Scientist: The target is an MmcQ/YjbR family DNA-binding protein from Lactobacillaceae: MTRADIISYCVNEYNAVVDHPFKHYPHYAAIRHPNGKWFALVLDVPADRLGRNGHEVLDVVDLKVDPELNAILQEQPGFLPGYHMNKTHWISAVLPDWNTVDQLADLIEGSFNATK

The starting minibinder is: EELIEKKVKKIFKKNKDDPEKTYRELAKLAREEQKLAKAAGEPPSEAIQQLVPILVAAKRAADRAQARAEEQR

Predicted complex (target, then binder):
């Protein structure tokens, strides 16, 4: 699964506004409510900074998750503690580990609703 | 594995009209199974692997039920 899949889903499903607000990280994308508050962040991160072997760049999406569910999920494959975010409230989904957006759609909805 | 599937079915049957309670009981089950796996020296990720999509869907259902209740106020 690619970042384009996540971005397209959020635009179509939630009328999300997408921008690149990070001057020094031009590939980081903020996915925002129409009111401008962001509910997802897409990052490009070297694999070794995610605790993986190698130096290939991997896309992750940061999502806000209820702390109880977050703690359960962070022990599962394809998830990591929220990269660059509060790790109690945010989780990173490593996009190459997932096949379709539908596998993450429920979590995306949760982040959207928790950031309104 | 087979035991966790039985527990999941029981939780849904017991709480079929209460999505918030269904989620809470599934989350409790997940934490208990992770704790048991750690105590046995087994990977907690494998212990609940099949429960994870069910748990996430249950959380979505619980959140939607809560939002509908707030709209009716």

Where do they meet?

Colleague: The binder's second helix lies against the target's E68, I72 and E75. Its third covers the target's hydrophobic L69, L73 and L107 and reaches the acidic D106 and E109. Every structure and outcome here is computed, with no assay behind it.

Scientist: The first candidate swaps the binder's R to Y at position 31 and S to Y at position 45. What happens to binding?

Colleague: Decline, predicted to be steep. R31 forms a salt bridge with the target's E68, while uncharged Y31 only grazes the target's I72. Added loop contact from Y45 to the target's P77 apparently cannot compensate.

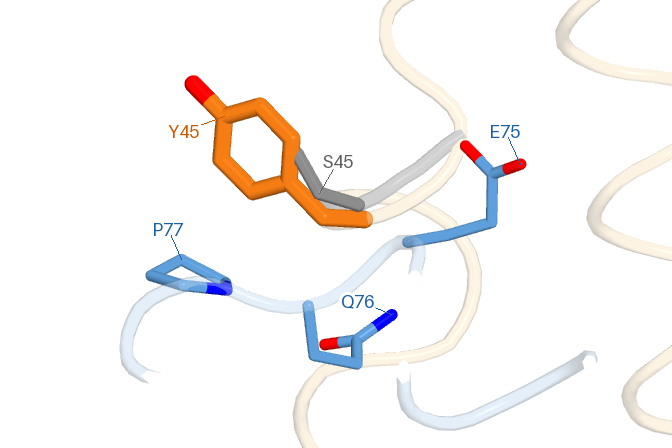
S to Y at position 45 near the target's E75, Q76 and P77, with the old side chain gray, the new orange and the target blue. In every panel, a dashed line is a polar contact in that particular model; the text goes by what most predictions agree on, which may be fewer bonds.

Scientist: Do Y to H at position 23, P to R at position 44 and R to Y at position 64 damage the interface?

Colleague: Yes, predicted binding suffers badly, and no reliable pose emerges. Y23's hydrogen bond to the target's E68 and R64's salt bridge to its E109 are both at stake, but blame cannot be assigned.

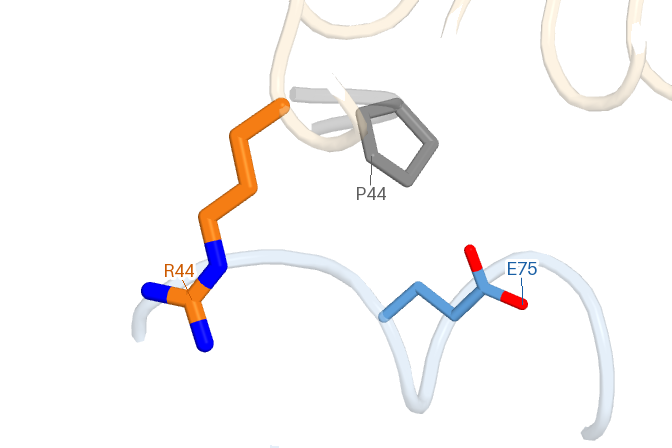
P to R at position 44, overlaid on the earlier pose, near the target's E75.

Scientist: Say whether A to P at position 30 with R to F at position 60 raises binding.

Colleague: It doesn't; predicted binding plummets, leaving the placement uncertain. Proline may distort the helix where A30 meets the target's I72, and phenylalanine cannot reproduce R60's salt bridges to the target's D106 and E109.

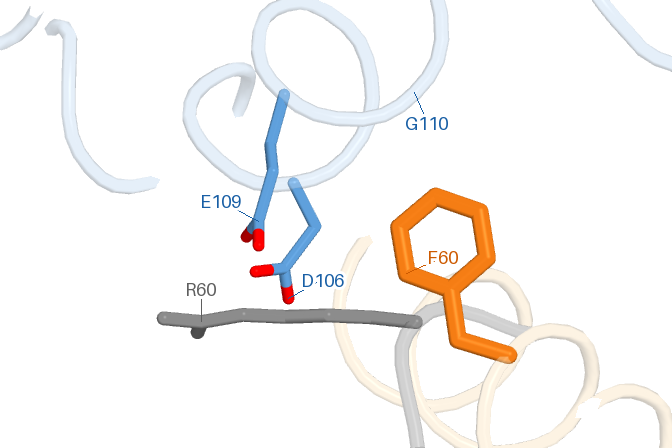
R to F at position 60 near the target's D106 and E109.

Scientist: Is R to K at position 31 with A to M at position 67 an upgrade?

Colleague: Yes, a predicted upgrade, and it becomes the working design. K31 keeps the salt bridge to the target's E68, while M67 reaches the target's N113, which alanine does not steadily touch. That extra reach may help, though neither swap is isolated.

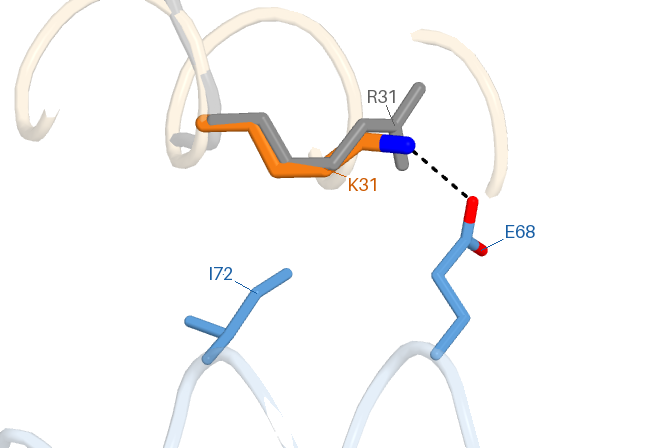
R to K at position 31 beside the target's E68 and I72.

Scientist: A verdict on L to H at position 55 with R to Y at position 60?

Colleague: Decline, a large predicted one, with no dependable pose. Polar histidine probably suits the target's L69 and I72 less well than leucine, and tyrosine removes a positive charge facing acids.

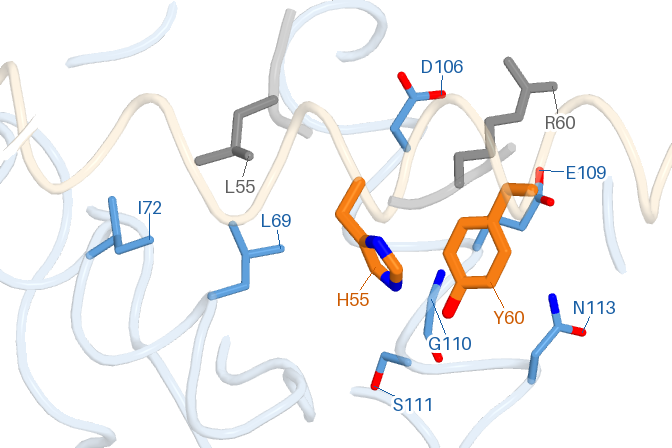
L to H at position 55 and R to Y at position 60, overlaid on the earlier pose, near the target's L69, I72, D106 and E109.

Scientist: Do P to A at position 53 and A to T at position 57 hurt the interface?

Colleague: No, they likely benefit predicted binding, and both join the working design. T57 hydrogen-bonds to the target's D106, which alanine only brushes. Position 53 has no steady target contact either way, but removing proline may regularize the helix. Some packing shifts from the target's Q76 and L73 toward its E75 and P77.

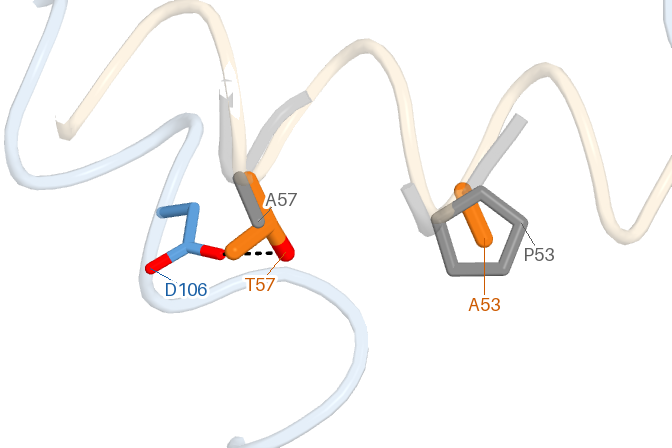
P to A at position 53 and A to T at position 57 near the target's D106.

Scientist: Does K to R at position 31 with R to K at position 60 raise binding?

Colleague: It doesn't; predicted binding is about flat, so the working design stands. The salt bridges to the target's E68 and D106 survive, suggesting either basic side chain can serve.

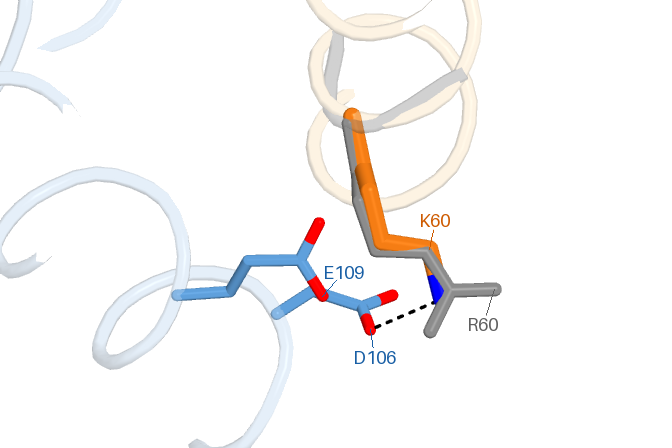
R to K at position 60 beside the target's D106 and E109.

Scientist: Is T to Y at position 57 with R to Y at position 60 an upgrade?

Colleague: No, a predicted downgrade. The target's D106 loses its hydrogen bond from T57 and its salt bridge from R60. Y60 still rests against it, but a ring seems a poor substitute.

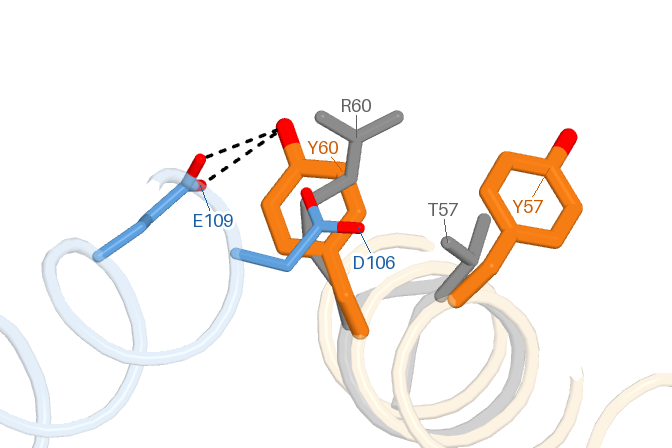
T to Y at position 57 and R to Y at position 60 near the target's D106 and E109.

Scientist: Give me a verdict on K to E at position 31, V to E at position 52 and M to E at position 67.

Colleague: Decline, severe in the prediction, with no trustworthy pose. Repulsion is plausible at this acidic site, where K31 pairs with the target's E68. Glutamate also replaces the valine lying against the target's I72.

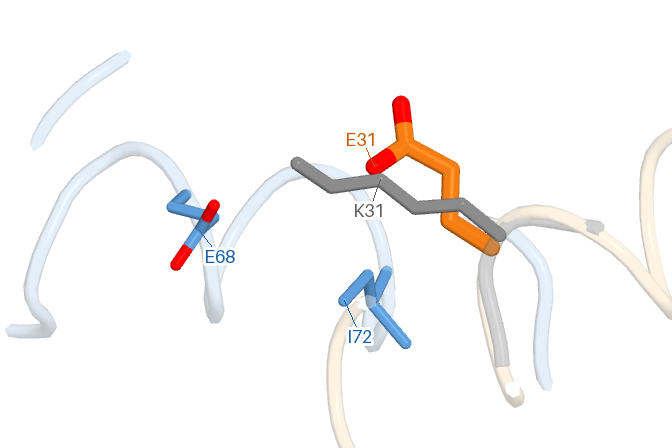
K to E at position 31, overlaid on the earlier pose, near the target's E68 and I72.

Scientist: Do E to K at position 20, E to K at position 32 and A to N at position 61 do damage?

Colleague: No, predicted binding benefits, and the working design takes all three. None steadily touches the target before or after, so contacts don't explain it. A more positive binder might complement the acidic site.

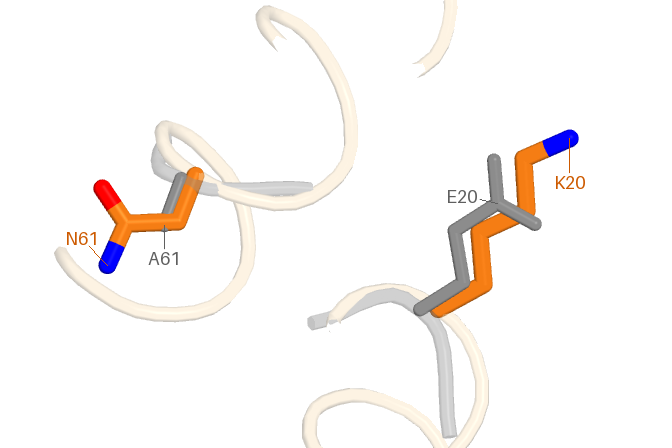
E to K at position 20 and A to N at position 61, with no target residue close enough to draw.

Scientist: Say whether K to R at position 38 with R to A at position 64 raises binding.

Colleague: It doesn't; it lowers predicted binding. R38 keeps the salt bridge to the target's E75, so suspicion falls on A64, which loses the one to the target's E109, although R60 picks that partner up.

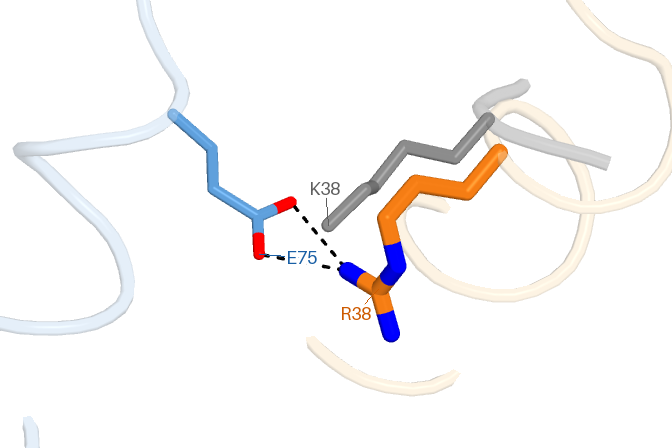
K to R at position 38 beside the target's E75.

Scientist: Is A to P at position 53 with M to L at position 67 an upgrade?

Colleague: No, a computed downgrade. Leucine still meets the target's N113, but the earlier packing shift partly reverses, and V52 leaves the target's I72. The restored proline may be reshaping the helix.

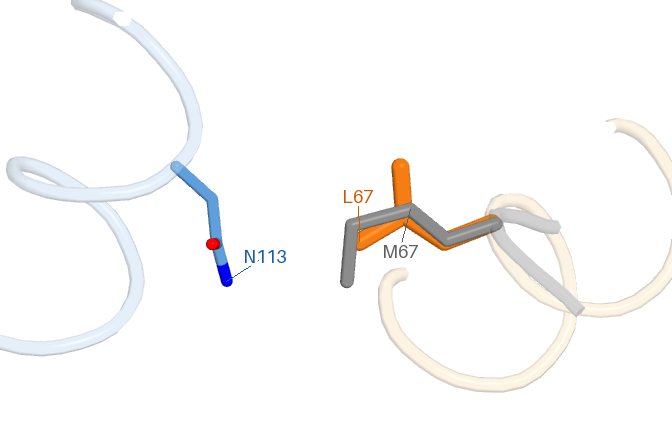
M to L at position 67 beside the target's N113.

Scientist: How about Q to K at position 34, V to I at position 52 and L to P at position 55?

Colleague: Decline, predicted to be drastic, with the pose unresolved. All three original residues touch the target's I72, Q34 also hydrogen-bonding to its backbone, and proline probably disrupts the helix.

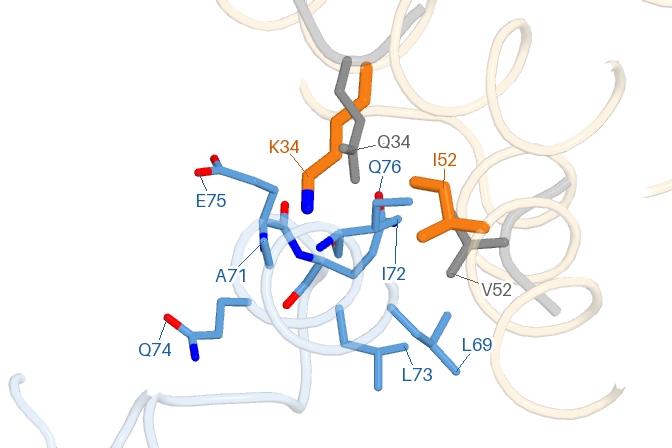
Q to K at position 34 and V to I at position 52, overlaid on the earlier pose, near the target's I72, E75 and Q76.

Scientist: Do Q to D at position 34 and R to M at position 60 harm the interface?

Colleague: Yes, predicted binding suffers greatly. Shorter D34 abandons the target's I72 and hydrogen-bonds to its Q76 instead. M60 keeps the packing but loses the salt bridge to the target's D106, suggesting length alone is insufficient.

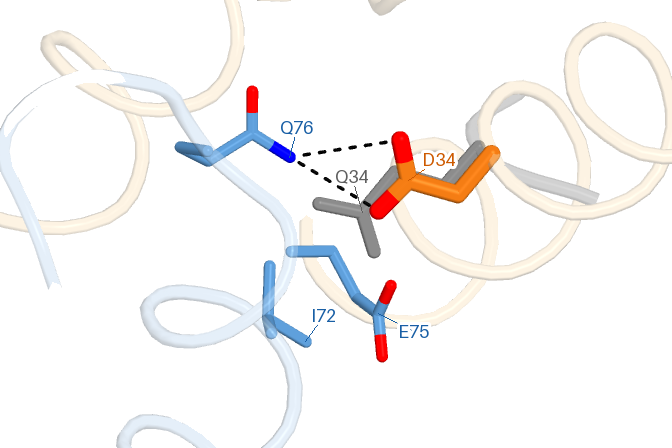
Q to D at position 34 near the target's I72, E75 and Q76.

Scientist: Does A to N at position 30 with L to V at position 55 raise binding?

Colleague: It doesn't; predicted binding falls sharply. Polar N30 and shorter V55 only skim the target's I72, and V55 scarcely reaches its L69. Q34 loses packing on I72 too, so the hydrophobic fit seems to loosen.

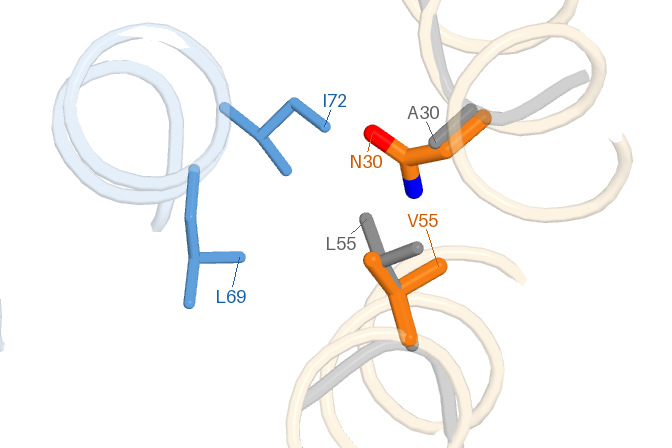
A to N at position 30 and L to V at position 55 near the target's L69 and I72.

Scientist: Is V to N at position 52 with V to A at position 56 an upgrade?

Colleague: No, a major predicted downgrade, without a credible pose. The valines cover the target's L69, I72 and L107, which a polar and a smaller replacement probably leave poorly shielded.

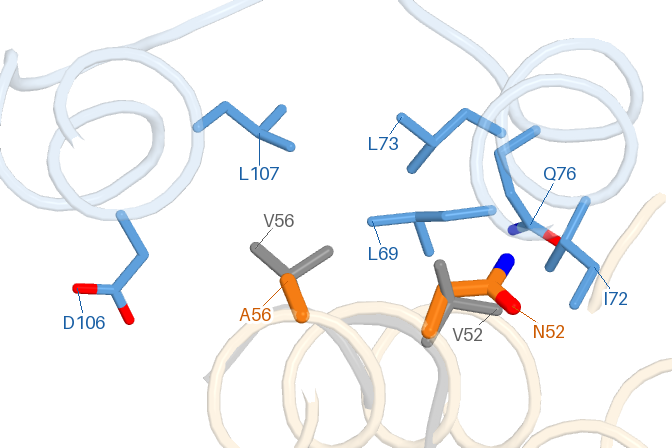
V to N at position 52 and V to A at position 56, overlaid on the earlier pose, near the target's L69, I72 and L107.

Scientist: A verdict on R to Q at position 64 with M to K at position 67?

Colleague: Decline, as predicted binding goes. Neutral Q64 gives up the salt bridge to the target's E109, though R60 steps in. K67 trades packing on the target's N113 for a spot near its K116, where like charges presumably repel.

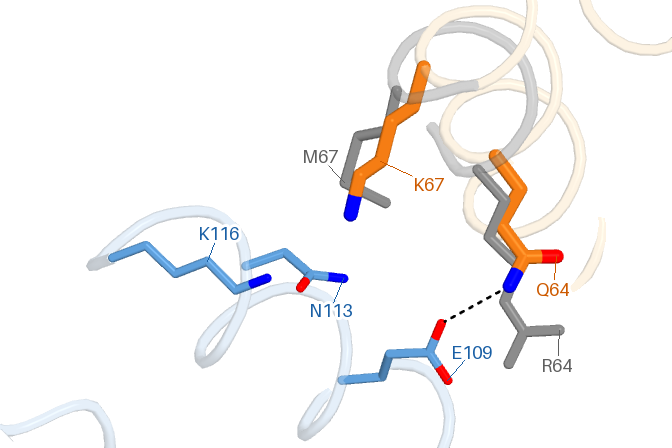
R to Q at position 64 and M to K at position 67 near the target's E109, N113 and K116.

Scientist: Do K to F at position 31, P to L at position 44 and I to Y at position 48 damage the interface?

Colleague: Yes, predicted binding suffers. F31 keeps its packing but cannot form the salt bridge to the target's E68. Y48 gains contact with the target's Q76, but L44 slips off its P77, and Q34 loses its hold on the target's I72.

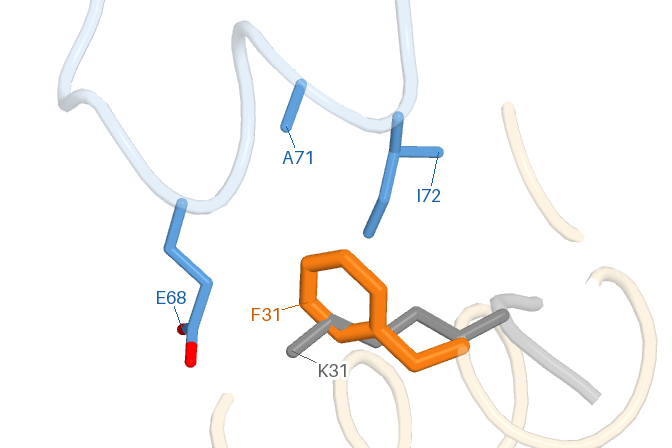
K to F at position 31 near the target's E68, A71 and I72.

Scientist: Which design comes out best?

Colleague: The working design carrying K20, K31, K32, A53, T57, N61 and M67. It is predicted to bind far better than the start, with a confidently modelled interface: EELIEKKVKKIFKKNKDDPKKTYRELAKLAKKEQKLAKAAGEPPSEAIQQLVAILVTAKRNADRAQMRAEEQR

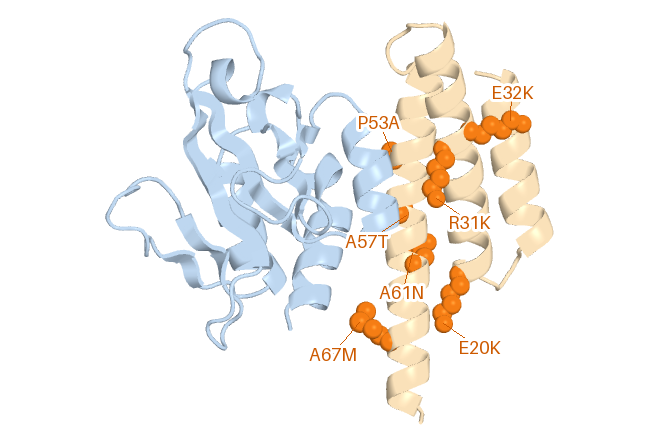
The final complex, with the target pale blue, the binder pale orange and changed side chains as orange spheres.

Scientist: So what does this target want?

Colleague: The predictions favor a snug hydrophobic center, with the binder's A30, V52, L55 and V56 covering the target's L69, I72 and L107, and Q34 bonding to that I72's backbone. Around it, they favor basic side chains at binder positions 31, 38, 60 and 64, facing the target's E68, E75, D106 and E109, respectively. The binder's Y23 and T57 add hydrogen bonds to acids, and M67 extends the packing.

Since the swaps come in groups, individual roles are inferred. Still, the predictions argue against prolines within the contact helices, polar or smaller residues in the center, and neutral or acidic replacements for the basic rim. They also disfavor a positive charge at binder position 67, near the target's K116.